# A nanobody against Paenibacillus GreA, swap by swap

Target, transcription elongation factor GreA from Paenibacillus (possibly a single domain): MNNFDMRDRILQQLVRLEESKTDFLDHFPLPAGYEERRSVAILMERYVHRLEKLLFFLTHDSGFRLNFVIIDSTVTIMNTQLNTLESYKICFPDNSEVDAGHISFLSPIGRQLLLAPIYTNVNLTVPDGECEYVVNQITFS

Starting nanobody (VHH): QVQLQESGGGLVQAGGSLRLSCAASGSISYYLFLTWYRQAPGKQREWVATMLRRGDEYYASSVEGRFTLSRDNAKNTVYLQMNSLKPEDTAVYYCNLYGVRGDYWGQGTQVTVSS

Structure prediction before any mutation:
């Protein structure tokens, strides 16, 4: 995918995140979802801000390469204890398909992976506790 | 749909200052990038500075420390304060608004810095 196509895709995400903000937050209804809703609101603001910077660098730096996890990217992570690989496509909720490894950015794992830089350690909270992973690969298609 | 008009250019001696204005016919708060470019005769258009909607500012290395972006959303106007001007800054300066609503350009304003 060239930078022109990627810029258009990023612009479309920015529009959707702004227009549908309340719909995304309503995945965590009040009062029971208050803490998750607040955390997701903060994450979404950080994400939009980072995406605007990404769009700027895609425009002005022809050598720029995507190096952090965004919506619609595929991320491959390595469990540092088992040396096993897992891959997820981070997506909007309506495109999630768990059996195919397509997880919503609102899911517990999706939220923890969003914005993670490539080649960094991520401690993921999973049902069985916390596991340390390394972000090995990020692809956007 | 949006029309942009630059003003504030002119002739100035080296070391002097100018403030460029870019007045838009509509709201500038919707645009992702508020950018100044410049073009000297016989040269390609050169990026000068960009302000992101959320306030982040980026400058070309040739102008960093001497030029400052600002905006007034109530007046739909973008500004470029140019200090410590050099003859190399001589060019036509263009204002640009970029975002979902489009990619709009002004007609340009001439800046001439004499030695």

The site was a helical surface of GreA, where hydrophobic Leu11, Leu14, Val15, Leu55, Phe56 and Phe57 lay beside polar Glu18, Glu19, His49, Glu52, Lys53 and His60. Every structure and binding verdict here comes from computation, not experiment.

Each step was made on the best design so far, called the reference, and compared with it. Nanobody residues are numbered sequentially, without an antibody scheme.

## CDR2 and the helix from His49 to Phe57

Step 1 combined Leu52→Met, Arg54→Lys and Gly99→Lys, and predicted affinity decreased sharply. The binder's Leu52 had rested against target Lys53 and Phe56, whereas Met touched Glu52 and Lys53 and left the aromatic ring. Lys54 kept the arginine's salt bridge to target Glu45 but lost the one to Glu52. Position 99 made no lasting contact either way. Weaker hydrophobic packing may have mattered, though no swap was isolated.

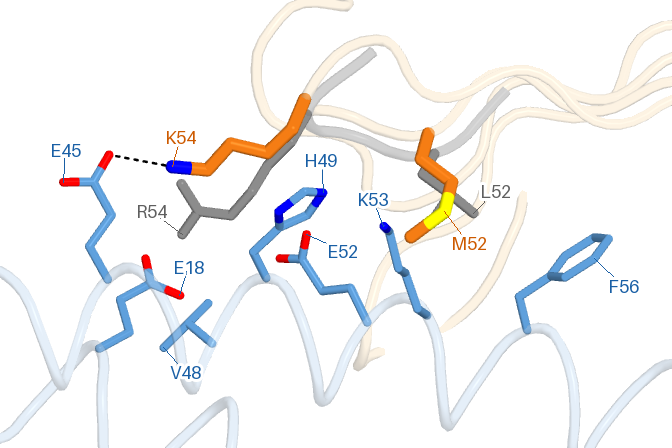
Arg54→Lys and Leu52→Met near target Glu45, Glu52, Lys53 and Phe56, with old side chains gray, new ones orange and target residues blue. In every panel, a dashed line is a polar contact in that particular model; a bond that most other predictions lack is treated as absent in the text.

In step 2, Asp56→Glu and Tyr58→Phe left predicted affinity essentially unchanged. Glu56 kept the salt bridge to target Lys53 and lay along that side chain, but gave up the aspartate's hydrogen bond to target His49. Phe58 met target Phe56 and Phe57 as tyrosine had, suggesting that the hydroxyl was dispensable. The starting design remained the reference.

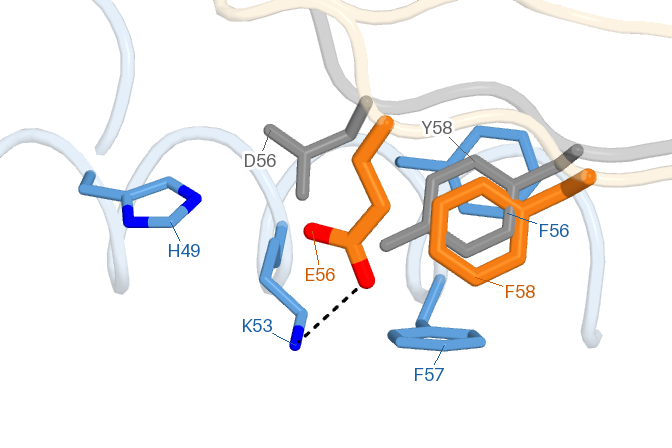
Tyr58→Phe and Asp56→Glu beside target His49, Lys53, Phe56 and Phe57.

Step 3, with Phe33→Val, Arg53→Gln and Arg54→Leu, was predicted to impair binding severely. Phe33 had covered target Leu55 and Phe56, while the smaller valine only grazed Leu55. The arginines' salt bridges to target Glu18, Glu45 and Glu52 gave way to backbone hydrogen bonds with Glu52 and some leucine packing. The binder's Tyr30 and Tyr31 found new contacts, but these apparently could not offset the loss of both bulk and charge pairing.

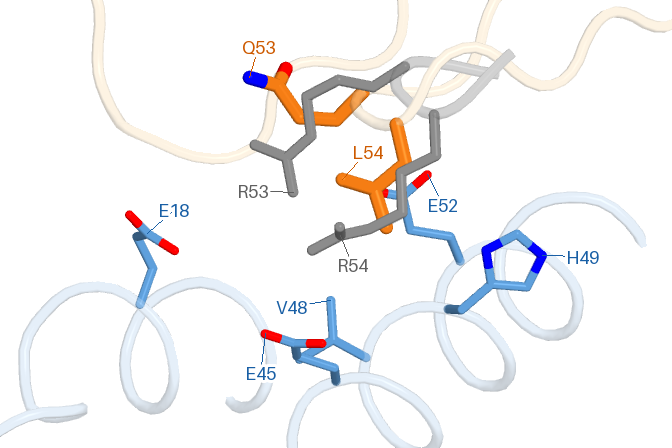
Arg54→Leu and Arg53→Gln with target Glu18, Glu45, His49 and Glu52.

Arg53→Val and Asp56→Glu made step 4 far inferior by the score. Valine, short and uncharged, hardly reached target Glu52 and could not replace the arginine's salt bridges to Glu18 and Glu52. Glu56 paired with target Lys53 as in step 2, where it was tolerated, so losing Arg53 was the likelier cause.

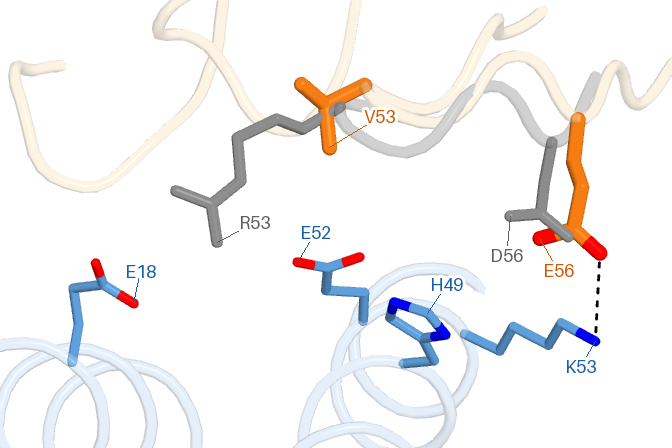
Asp56→Glu and Arg53→Val near target Glu18, His49, Glu52 and Lys53.

Step 5 introduced Leu32→Val, Leu52→Tyr and Arg54→His, a set expected to hurt badly. The complex could not be modelled with confidence, so there were no new contacts to read. The original residues had touched target Glu45, His49, Glu52, Lys53 and Phe56. A bulky tyrosine may have crowded the space that leucine filled, but that is conjecture.

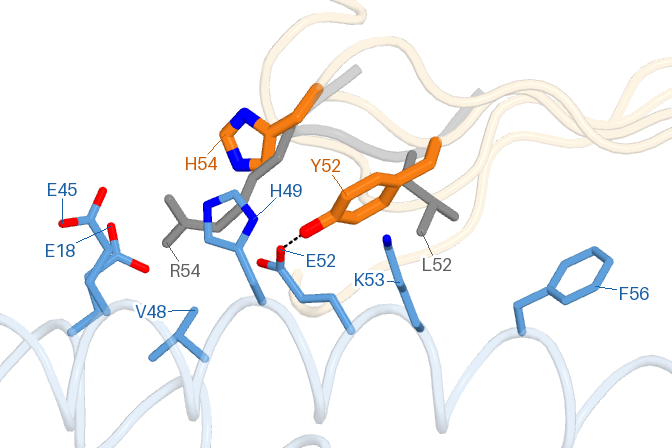
Leu52→Tyr and Arg54→His alongside target His49, Glu52, Lys53 and Phe56.

## The CDR2 edge and CDR3

Predicted affinity decreased steeply in step 6, after Asp56→Ser, Tyr98→Lys and Val100→Pro. Neutral Ser56 only brushed target His49 and Lys53, losing the hydrogen bond and salt bridge. Lys98 dropped the tyrosine's faint contact with target Leu11 and Leu55, and Pro100 kept Val15 but no longer reached Leu11. Both loops thus lost contacts, and proline may also have constrained CDR3.

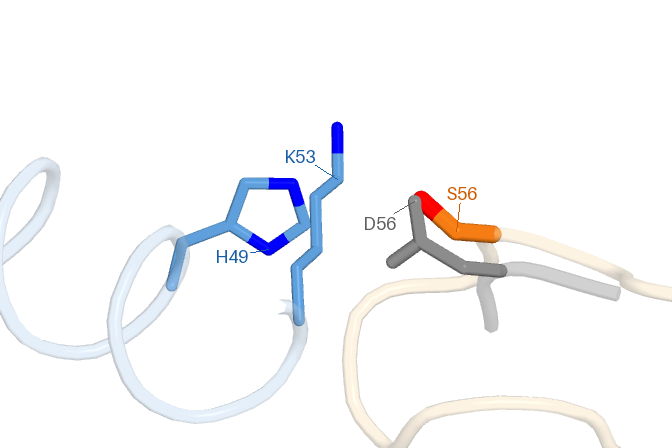
Asp56→Ser next to target His49 and Lys53.

Step 7's Arg54→Thr, Asp56→Tyr and Gly99→Lys were computed to be highly unfavorable. No reliable binding arrangement emerged. The swaps removed the charges that had paired with target Glu45, Glu52 and Lys53, and also replaced a flexible glycine. Lys99 had appeared in step 1 too, but was never tested alone.

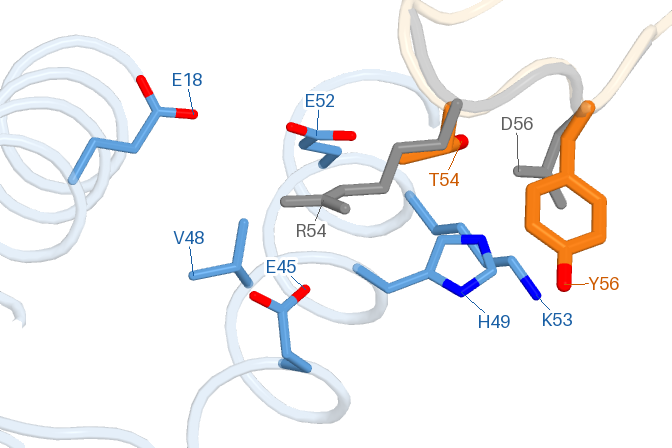
Arg54→Thr and Asp56→Tyr, overlaid on the earlier design's pose, near target Glu45, His49, Glu52 and Lys53.

Step 8 brought Arg54→Asn, Tyr58→Phe and Asp103→Glu, and predicted affinity increased. Asn54 stayed against target His49 but gave up the salt bridges to Glu45 and Glu52. The binder's Asp56 also lost its bonds to target His49 and Lys53, while its Arg101 gained a salt bridge to target Glu19. Phe58 kept its aromatic partners, and Glu103 made no persistent contact.

These contacts do not readily explain the gain, although they suggest that Arg54 was not essential. All three swaps were carried into the new reference.

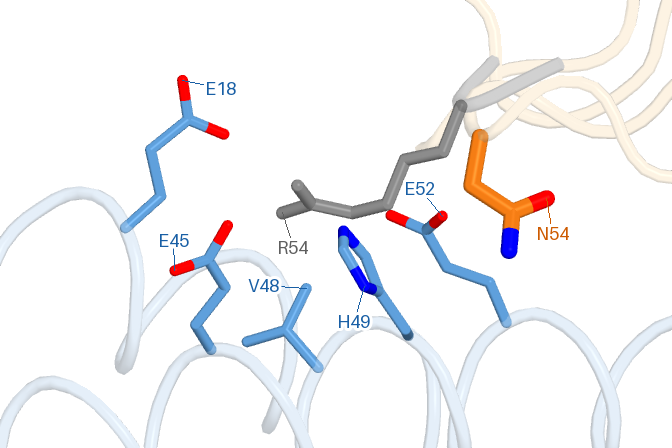
Arg54→Asn among target Glu45, Val48, His49 and Glu52.

## CDR1, CDR3 and the surface around Leu11 and Leu55

Leu32→Val, Thr50→Arg and Val100→Glu, in step 9, were predicted to impair binding heavily. The model could not place this variant reliably. Thr50 had sat against target Phe56 and Val100 against target Val15, so two charges were introduced at hydrophobic surfaces, where shedding water is costly. Val32 also shortened a side chain that had reached target Glu52.

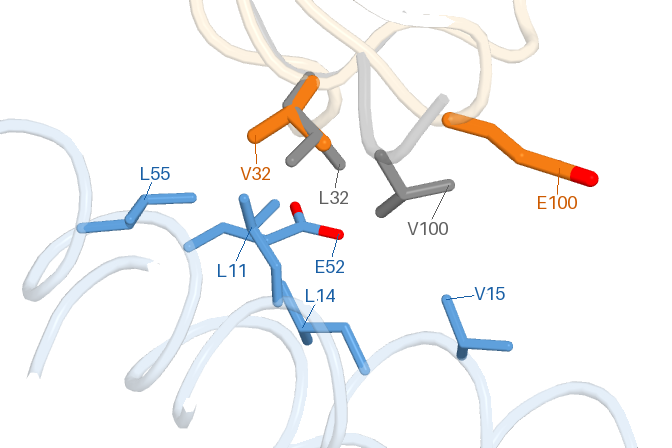
Leu32→Val and Val100→Glu, superimposed on the earlier design's pose, with target Leu11, Val15, Glu52 and Leu55.

Step 10 paired Leu32→Ile with Asp56→Glu and was superior by the score. Ile32 kept the contact with target Glu52 and added Leu55, a natural partner for a branched hydrocarbon. Asp56 in this reference had scarcely reached target Lys53, and the longer glutamate restored the salt bridge. That may be why Glu56 could be useful here yet brought no evident gain in step 2, when the bridge already existed. Both swaps joined the reference, with their separate contributions unknown.

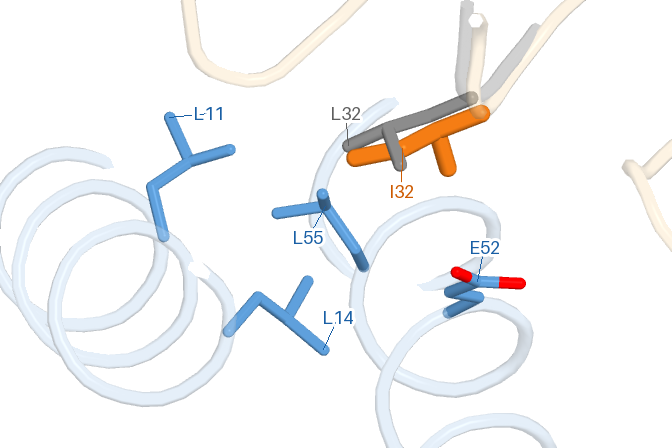
Leu32→Ile near target Leu11, Leu14, Glu52 and Leu55.

With Gly99→Met and Val100→Leu, step 11 was about level by the score. Leu100 extended valine's contact with target Val15 to Leu14 and Glu18, while Met99 found no stable partner. Elsewhere, the binder's Tyr30 hydrogen-bonded to target Glu52 and its Tyr37 met target His60. The broader contact did not translate into a predicted gain, and neither swap was kept.

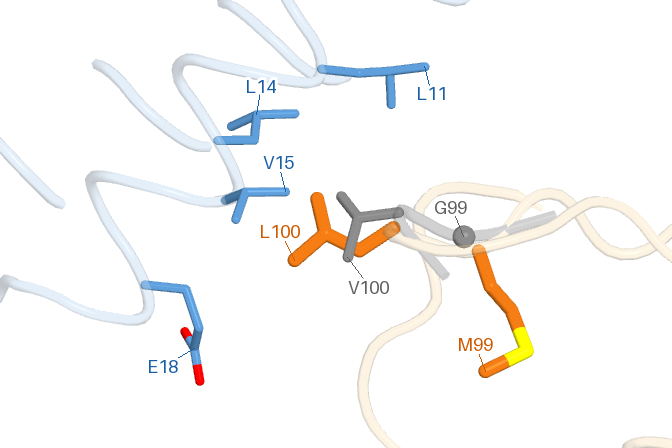
Val100→Leu and Gly99→Met by target Leu11, Leu14, Val15 and Glu18.

## Around Glu52 and the aromatic pair

Step 12, comprising Arg53→Asn, Asn54→Ser and Phe58→Met, was computed to be strongly unfavorable. Asn53 lost the salt bridge to target Glu52 and made only glancing contact. Met58 retained target Phe56 but not Phe57, while Ser54 touched target His49 much as asparagine had. As in steps 3 and 4, removing Arg53 accompanied a large predicted loss, though the missing ring at 58 may have contributed.

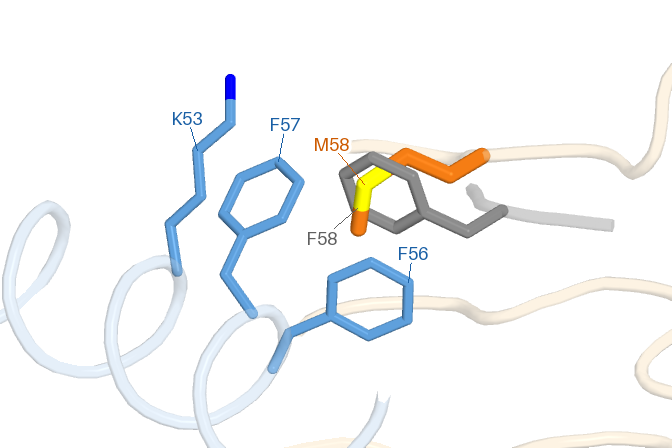
Phe58→Met facing target Lys53, Phe56 and Phe57.

In step 13, Ile32→Arg, Thr50→Ser and Tyr98→Val were expected to hurt substantially. Arg32 formed salt bridges to target Glu18 and Glu52 and touched Leu14, but abandoned Leu55. Ser50 still met target Phe56. Val98 lost the tyrosine's contact with target Leu11, and the binder's Arg101 replaced Val100 against target Val15. The new salt bridges plausibly failed to pay for the disrupted hydrophobic packing.

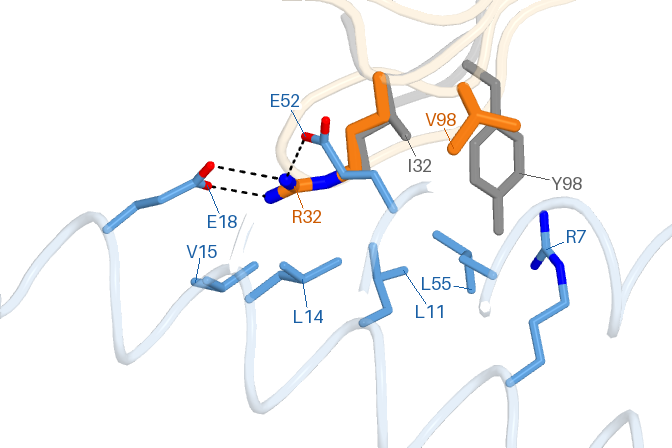
Ile32→Arg and Tyr98→Val with target Leu11, Leu14, Glu18, Glu52 and Leu55.

## The hydrophobic patch from Leu11 to Phe56

Phe33→Leu, Tyr98→Ser and Val100→Ala made little difference to predicted affinity in step 14. Leu33 held target Phe56 but lost Leu55, Ser98 merely skimmed target Arg7, and Ala100 lightly touched target Leu11 and Val15. The binder's Asn54 and Phe58 also lost target His49 and Phe57, respectively, while its Tyr37 gained His60. The contacts do not explain why so much trimming was tolerated. The reference stayed as it was.

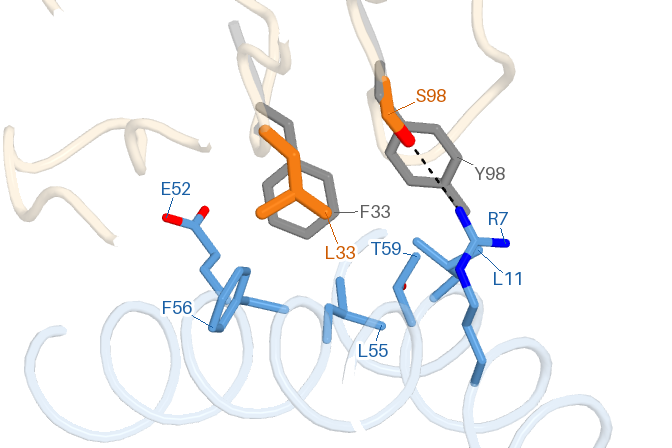
Phe33→Leu and Tyr98→Ser near target Arg7, Leu11, Leu55 and Phe56.

Step 15 combined Ile28→Val, Tyr98→Leu and Val100→Leu and was predicted to improve binding. Leu100 again spanned target Leu14, Val15 and Glu18. Leu98 made only light contact with target Arg7, Leu11 and Leu55, and position 28 had no lasting contact before or after. The binder's Ile32 gained target Leu14, while its Tyr30 lay against Glu18 and hydrogen-bonded to Glu52. CDR1 and CDR3 may have settled together more closely, but Leu100 cannot take sole credit given step 11. All three swaps were kept.

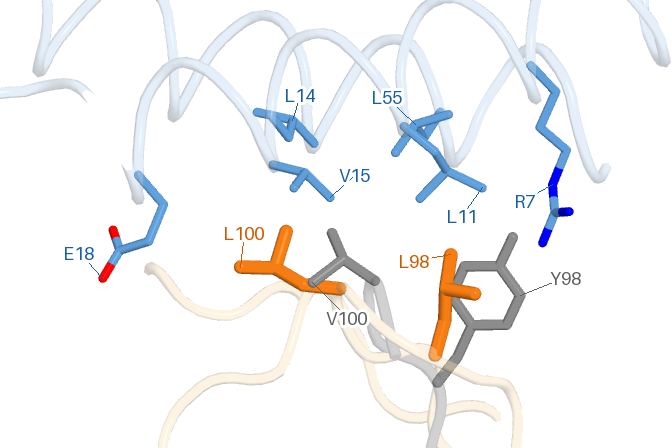
Val100→Leu and Tyr98→Leu against target Arg7, Leu11, Leu14, Val15, Glu18 and Leu55.

## The whole interface

The step 15 design was the best overall, with a confidently modelled interface and predicted binding far better than the start. It carried Ile28→Val, Leu32→Ile, Arg54→Asn, Asp56→Glu, Tyr58→Phe, Tyr98→Leu, Val100→Leu and Asp103→Glu.

Final nanobody: QVQLQESGGGLVQAGGSLRLSCAASGSVSYYIFLTWYRQAPGKQREWVATMLRNGEEFYASSVEGRFTLSRDNAKNTVYLQMNSLKPEDTAVYYCNLLGLRGEYWGQGTQVTVSS

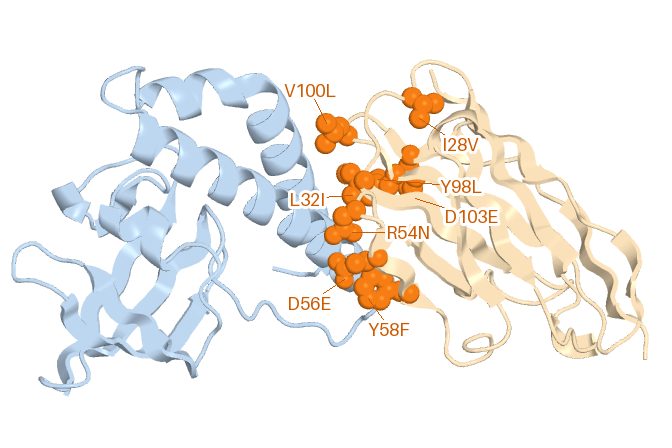
The final complex, with the target pale blue, the binder pale orange and side chains that differ from the start as orange spheres.

The predictions favor a largely hydrophobic cover over target Phe56, supplied by the binder's Phe33, Trp47, Thr50, Leu52 and Phe58, with Phe58 also reaching target Phe57 and framework Tyr37 and Trp47 meeting target His60. They also favor aliphatic side chains at binder positions 32 and 100, facing target Leu14, Val15 and Leu55. Positions 33, 98 and 100 tolerated smaller residues in one combination.

Around that core, the favored design placed Arg53 and a hydrogen-bonding Tyr30 against target Glu52, Glu56 against target Lys53, and Arg101 against target Glu19. Position 54 did not need a charge.

The predictions argue against removing Arg53, neutralizing position 56, replacing Leu52, or putting charges at binder positions 32, 50, 98, 99 or 100. Each of these changes came bundled with others, so the warnings are inferences. Extra salt bridges or contacts alone did not guarantee better predicted binding.